User: The target is a DUF5667 domain-containing protein from Candidatus Magasanikbacteria: MGFFSSLFGGGAQSAATAAAAAPLALSPAEEVKRQIETTEGELHEAHDQLEHATDPGIKSSLEALVSRKTQALTDLQEKLQHLQ
The starting nanobody, numbered sequentially along its chain, is: QVQLVESGGGLVQAGGSLRLSCAASGRTSSIYAMGWFRQAQGKEREFVATINFIIDKTYYTNSVKGRFTISRDDATNTVYLQMNSLKPEDTAIYYCAAIVKVPGLRYGRPSGYNYWGQGTQVTVSS

The predicted pose of the binder on its target:
């Protein structure tokens, strides 16, 4: 049995319908963990694209993205520590 | 500052099971993830599985999905790799590895891990 995890915030949901679903909000800590999971997925994908990139401009843009997402993970980890 | 010690390797017949353990000691509170790599003779070290300690998410290479399960015991800072339905091609030295801090996460690459154990041999006979 493998672990199945959902990495996607999907669907184009409209905030305009939120009034009927008020109790669906994640706790602050759960929301930060969701953001960590999303950011990790983006970082892994950026690394995969960088590994296959041949154009210097594309490689440079991907390296900047990796740097920004890595910092975002660091900030999120710190934020989570303050919520727990 | 983190030390990793593997155990549980050995000789097993095809179709059998083994459970590997990796005990972490030292400054374990800064561990972000721990995982397993393996290296068969004449091949490069390849990713097997990793567990993220922050969100408790697991990652597996495709060839082991459904057969191997990574888990952890938070109380003892130990990570396990339960290996079922073993095949001769699973024969390798299995290495425990850890990521301390987060920069440059690459779970599938050895370069993404900054601490390593000495390895434990797993041999699967046909």
């Amino acid at each position: 049995m493998g672990f199945f995890s959902s990495l996607f915030g999907g669907g184009a949901q409209s905030a305009a319908t939120a009034a009927a679903a008020a109790p669906l909000a994640l706790s602050p800590a759960e929301e930060v963990k969701r953001q960590i999971e999303t950011t990790e997925g983006e970082l892994h994908e950026a690394h995969d694209q960088l590994e296959h990139a041949t154009d210097p401009g594309i490689k440079s843009s991907l390296e900047a993205l990796v740097s920004r997402k890595t910092q975002a993970l660091t900030d999120l980890q710190e934020k989570l520590q303050h919520l727990q | 500052q983190v030390q990793l010690v593997e155990s549980g390797g050995g000789l097993v017949q095809a179709g059998g099971s083994l459970r590997l353990s990796c005990a972490a000691s030292g400054r374990t509170s800064s561990i972000y993830a721990m995982g397993w790599f393996r290296q068969a003779q004449g091949k490069e070290r390849e990713f097997v599985a990793t567990i993220n300690f922050i969100i408790d998410k697991t990652y597996y290479t495709n060839s082991v999905k459904g057969r191997f399960t990574i888990s952890r015991d938070d109380a003892t800072n130990t990570v396990y790799l339960q290996m079922n339905s073993l095949k001769p091609e699973d024969t390798a030295i299995y290495y425990c590895a850890a990521i301390v801090k987060v920069p440059g996460l690459r779970y599938g690459r050895p370069s993404g891990y900054n601490y390593w154990g000495q390895g434990t041999q797993v041999t699967v006979s046909s």

Advisor: Nothing here is measured; the structures and all effects on binding are computed predictions.

User: The first candidate carries Y59H, V102M and G104Y. Binder Y59 hydrogen-bonds to target E40, V102 rests against target L73 and T74, and G104 grazes target H47 and T70. Would it bind better or worse than the start?

Advisor: Worse, by prediction, so the start remains the current lead. No reliable pose emerges, and the effects of the three mutations cannot be separated.

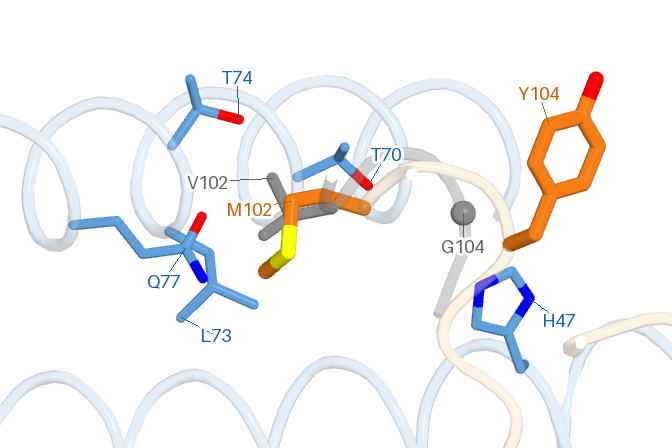
V102M and G104Y near target H47, L73 and T74, with old side chains gray, new ones orange and target residues blue. Throughout, dashed lines are the polar contacts of just the one model drawn; the discussion ignores those that don't recur across predictions.

User: Y32F, Y107K and R109L replace two tyrosines that hydrogen-bond to target E40 and an arginine salt-bridged to target E51. Does this candidate bind more poorly?

Advisor: Yes, predicted binding is far poorer, and the lead stays. There is no dependable pose, but removing polar partners of both glutamates is a plausible cause.

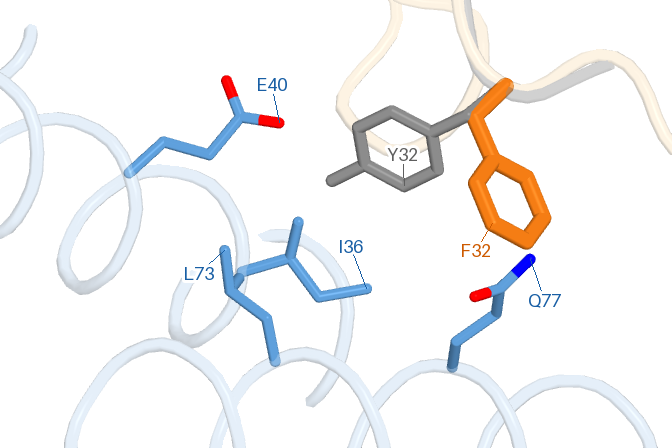
Y32F, laid onto the earlier pose, near target I36, E40 and Q77.

User: P103T changes a CDR3 proline that just brushes target T70. Does it bind more tightly?

Advisor: Yes, it is predicted to, and it becomes the current lead. T103 still only brushes T70, but binder V102 gains a backbone hydrogen bond to target T74, and binder Y32 meets target I36. Removing proline's constraint may let the loop settle better.

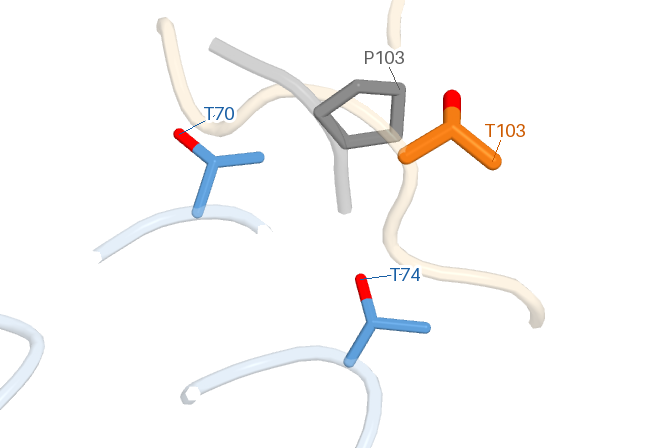
P103T beside target T70 and T74.

User: Would you expect I55R, Y59H and L105N to help? Binder I55 contacts target E37 and E40, Y59 hydrogen-bonds to target E40 and H44, and L105 lies against target E40, H44 and L73.

Advisor: No, they are expected to hinder engagement severely and are dropped. The pose is uncertain, though trading two hydrophobic side chains for polar ones probably costs packing.

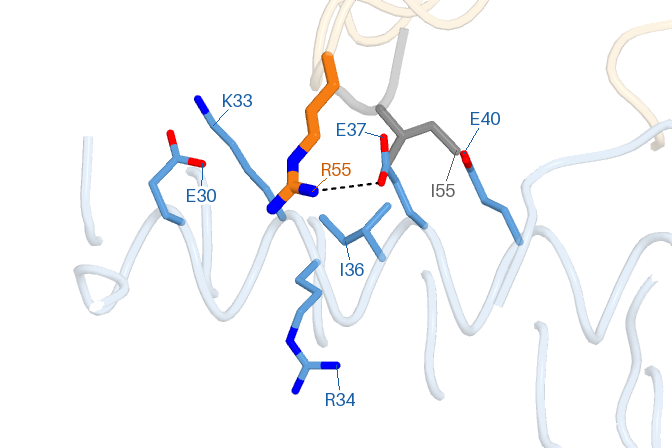
I55R among target K33, R34, E37 and E40.

User: How do I54F, T103I and L105H alter recognition? In CDR2, I54 touches target K33, I36 and L80; in CDR3, T103 skims target T70 and L105 meets target E40, H44 and L73.

Advisor: Predicted recognition worsens greatly, so the lead is unchanged. F54 contacts target Q77 and L80 but leaves K33 and I36, while I103 stays marginal. H105 hydrogen-bonds to target E40 and, through its backbone, H47, and binder Y107 loses target H44. The new bonds apparently cannot replace the aliphatic packing, though no mutation is isolated.

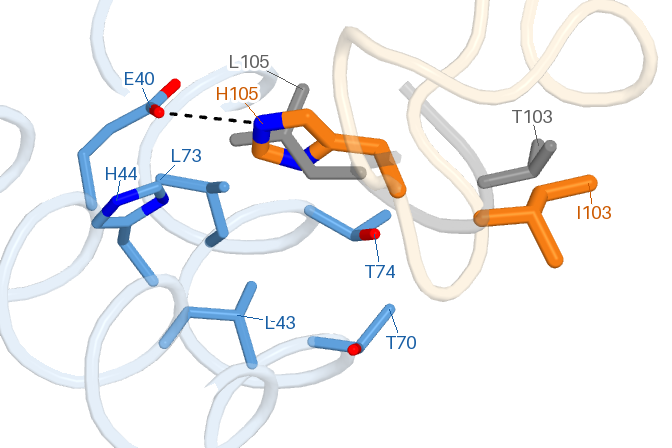
L105H and T103I near target E40, L43, T70 and L73.

User: Would the lead lose grip with just V102M and G104Y? V102 contacts target L73 and Q77, with backbone hydrogen bonds to T74 and Q77, while G104 hardly reaches target T70.

Advisor: Yes, its modelled grip loosens, so this candidate is set aside. M102 keeps the packing without those bonds, Y104 meets target H47, and binder R106 gains a salt bridge to target E51. Binder V100 loses its backbone bond to Q77, and binder I54 leaves target L80. The losses seem to outweigh the gains.

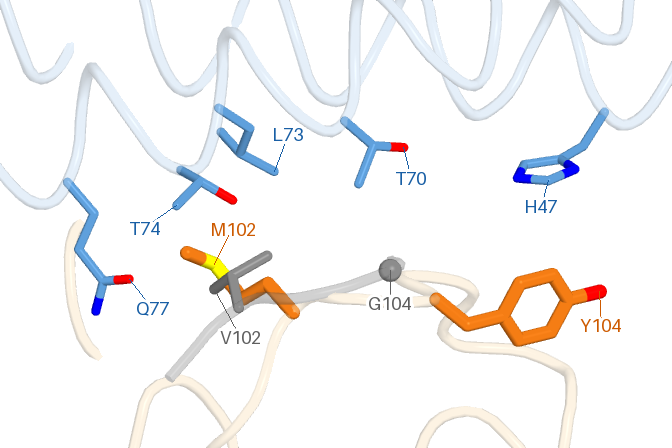
V102M and G104Y beside target H47, L73, T74 and Q77.

User: Y32F and Y107D change tyrosines that hydrogen-bond to target E40. Y32 also touches target I36 and Q77, and Y107 target H44. Is binding better or worse?

Advisor: Far worse in the prediction, with no trustworthy pose, and the lead holds. Both hydroxyls disappear, and aspartate probably repels E40.

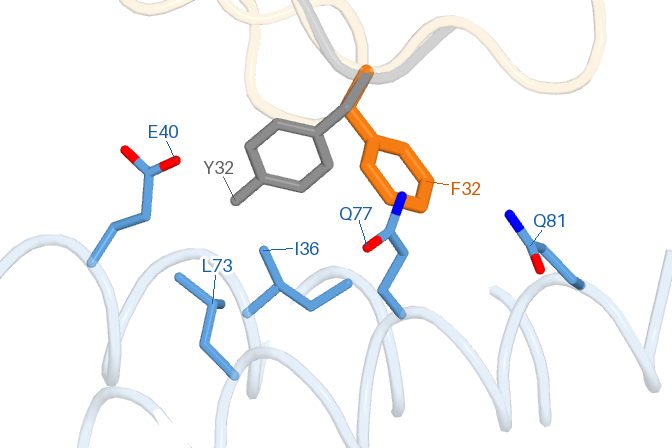
Y32F, overlaid on the earlier pose, with target I36, E40 and Q77.

User: Y32R alone replaces that CDR1 ring lying against target I36, E40 and Q77. Does it bind more poorly than the current lead?

Advisor: Yes, computed binding is much poorer, and it is discarded. No convincing pose forms. Although arginine could pair with E40, this site seems to need tyrosine's flat ring and positioned hydroxyl more than a positive charge.

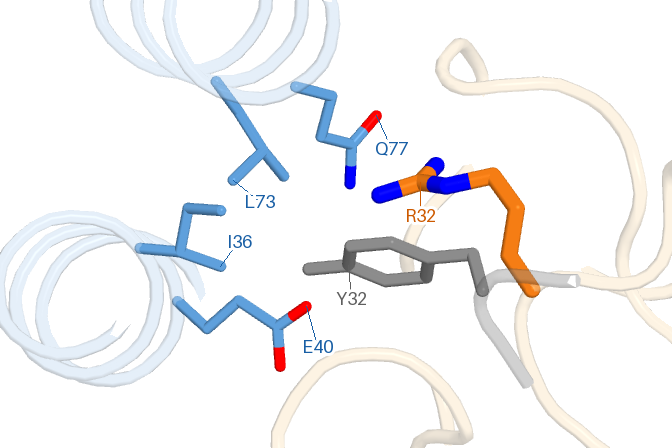
Y32R near target I36, E40, L73 and Q77.

User: Does combining F53W, V102M and G104Y tighten binding? F53 in CDR2 has no stable target contact, V102 engages target L73, T74 and Q77, and G104 grazes target T70.

Advisor: Yes, predicted binding tightens, making this the current lead. M102 lies against L73 and T74, while Y104 reaches target H47, E63 and V66, hydrogen-bonding to E63. The backbones of binder S29 and S30 gain bonds to target Q81 and Q77, although some other contacts lapse.

The same pair fares worse without F53W, so tryptophan makes the difference here. It has no lasting target contact either, and may act by reshaping the loops.

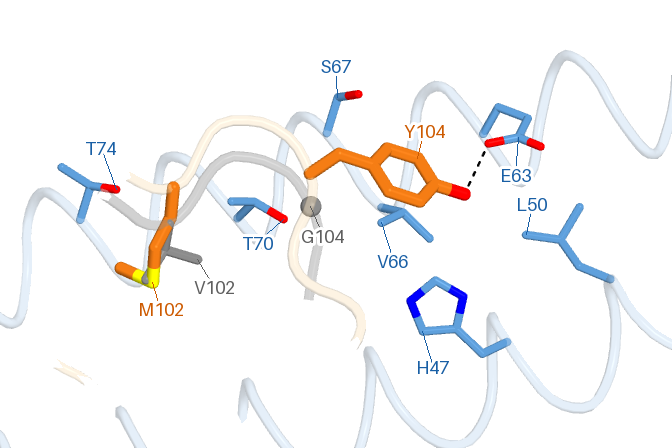
V102M and G104Y, with the old binder laid onto the new pose, near target H47, E63, V66 and T74.

User: Would you expect I31L and L105Q to help? I31 skims target Q77. L105 nestles against target L43 and T70, with backbone hydrogen bonds to H47 and T70.

Advisor: No, modelled engagement suffers badly, and neither is kept. L31 makes no persistent contact, Q105 only brushes H47, and binder S29 loses its bond to target Q81. Losing leucine's hydrophobic fit at 105 is the likelier cause, though I31L may contribute.

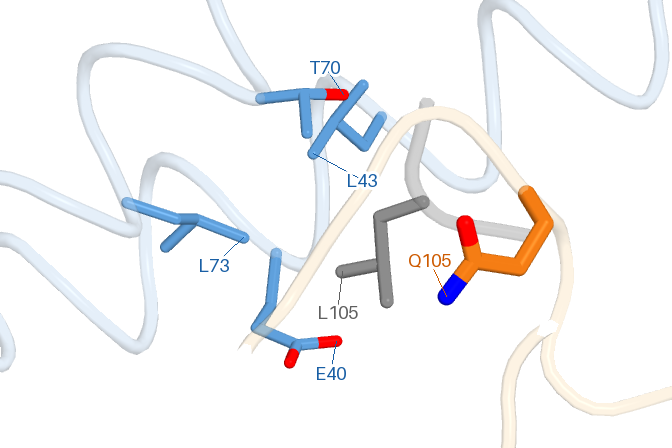
L105Q among target E40, L43, T70 and L73.

User: How do the reversions M102V and Y104G alter recognition? M102 touches target L73 and T74, and Y104 target H47, E63 and V66.

Advisor: Recognition is predicted to worsen, so M102 and Y104 stay. V102 keeps L73 and regains a backbone bond to T74, but G104 cannot reach E63 or V66. W53 is still present, which suggests that it works together with the larger pair.

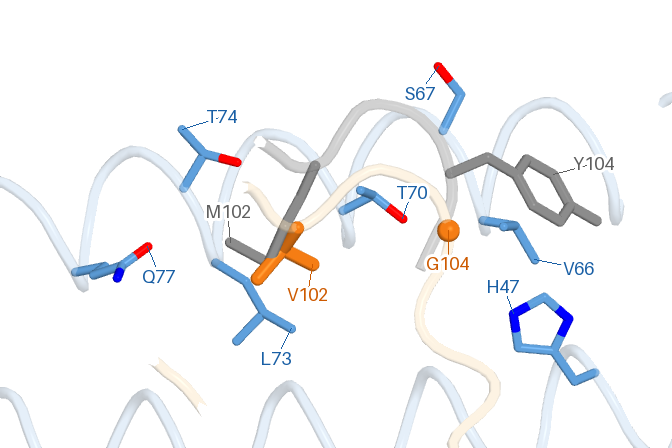
M102V and Y104G near target H47, V66, L73 and T74.

User: Would M102S alone, replacing the methionine against target L73 and T74, cost grip?

Advisor: Yes, the predicted grip loosens sharply, and methionine remains. S102 touches L73 and hydrogen-bonds to target Q77, but binder Y104 loses packing against target E63, and binder L105 its backbone bond to target H47. A longer nonpolar side chain may brace the whole loop.

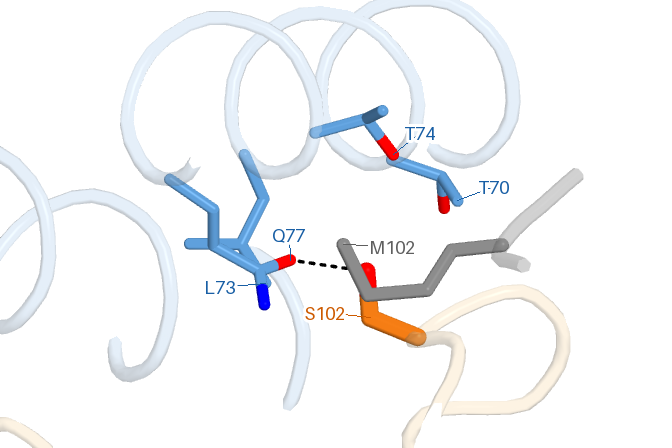
M102S beside target L73, T74 and Q77.

User: S29E changes a residue whose backbone bonds to target Q81, and M102Y replaces the methionine on target L73 and T74. Is this candidate better or worse?

Advisor: Much worse, as modelled, so the lead stands. The pose shifts, E29 has no consistent contact, and binder S30 loses its bond to target Q77. Y102 contacts target T70 and L73 and hydrogen-bonds to Q77. Its bulk may displace the binder, but S29E could also be responsible.

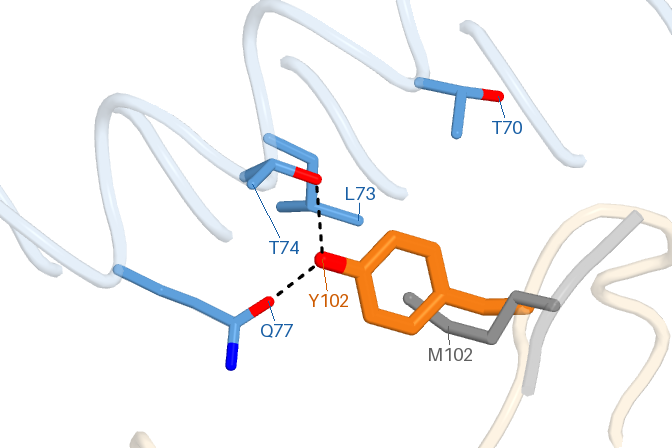
M102Y, with the old binder laid onto the new pose, near target T70, L73 and Q77.

User: Do I54D, T103H and R106E weaken binding? I54 contacts target K33, I36 and Q77, T103 grazes target S67 and T70, and R106 lies against target H47 and salt-bridges to E51.

Advisor: Yes, predicted binding is far weaker, and none carries forward. Without a reliable pose the cause is uncertain, but D54 puts charge into a packing site and E106 may repel E51.

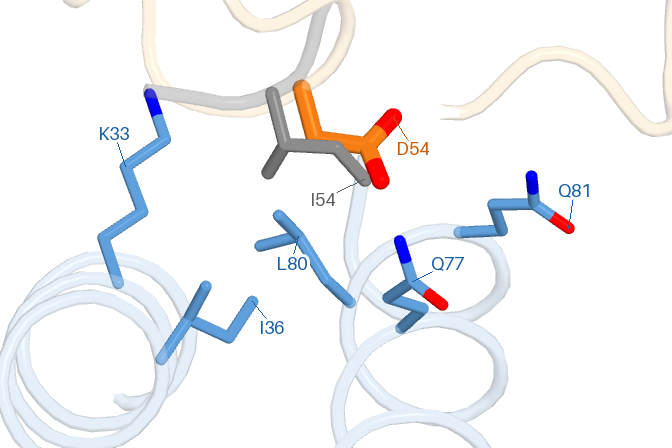
I54D near target K33, I36, Q77 and L80.

User: Do S29N and I54H give tighter binding? S29's backbone bonds to target Q81, and I54 rests on target K33, I36 and Q77.

Advisor: No, computed binding is weaker, and the lead is retained. N29 preserves the backbone bond. H54 hydrogen-bonds to Q77 and touches target L80 but abandons K33 and I36, while binder Y104 loses packing against target E63 and V66. Isoleucine probably bridges the target's helices better, though the two mutations are not separated.

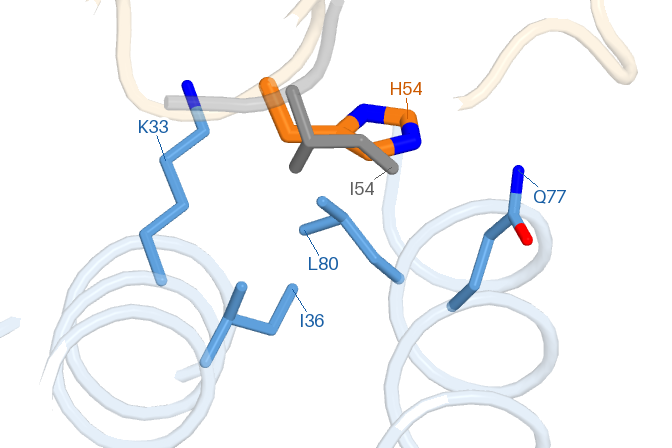
I54H among target K33, I36, Q77 and L80.

User: Would you expect S30G and G108S to help? S30's backbone bonds to target Q77, while G108 in CDR3 has no regular target contact.

Advisor: Yes, they are expected to help, and this becomes the current lead. G30 keeps the bond, S108 still lacks a stable contact, and binder Y32 gains packing against target L73. These contacts do little to explain the gain, and neither mutation can be credited alone.

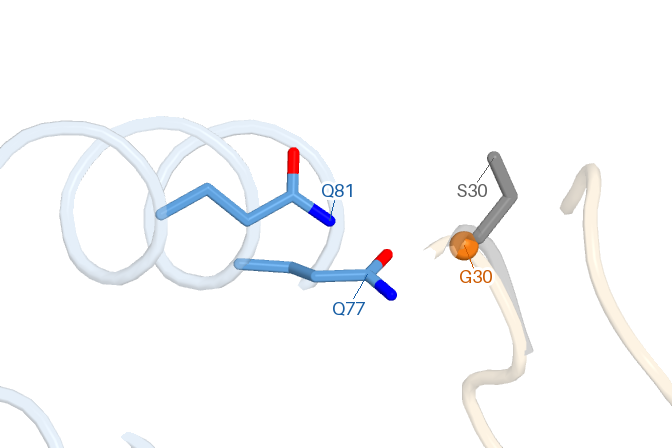
S30G beside target Q77 and Q81.

User: Which design is best overall, and what does this target want?

Advisor: The best carries S30G, F53W, V102M, P103T, G104Y and G108S, and is predicted to bind far better than the start, with a confidently modelled interface: QVQLVESGGGLVQAGGSLRLSCAASGRTSGIYAMGWFRQAQGKEREFVATINWIIDKTYYTNSVKGRFTISRDDATNTVYLQMNSLKPEDTAIYYCAAIVKMTYLRYSRPSGYNYWGQGTQVTVSS

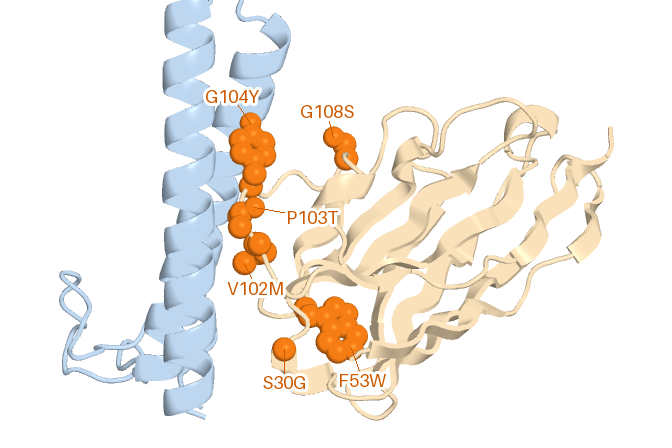
The final complex, with the target pale blue, the binder pale orange and side chains differing from the start as orange spheres.

The predictions favor neutral hydrogen-bond donors around target E40, supplied by binder Y32, N52, Y59 and Y107. They favor aliphatic side chains against the helices: binder I54 and I55 on target K33 and I36, and binder L105 on target L43 and T70. Binder R106 supplies a positive partner for target E51.

With W53 in the binder, they also favor methionine at 102 against target L73 and T74, and tyrosine at 104 reaching target H47, E63 and V66. Threonine is preferred to proline between them.

They disfavor arginine at 32, serine at 102, and candidates that strip the tyrosines around E40 or put polar residues at 54, 55 or 105, although those changes appear only in combinations. An extra hydrogen bond seldom seems to repay lost packing on this surface.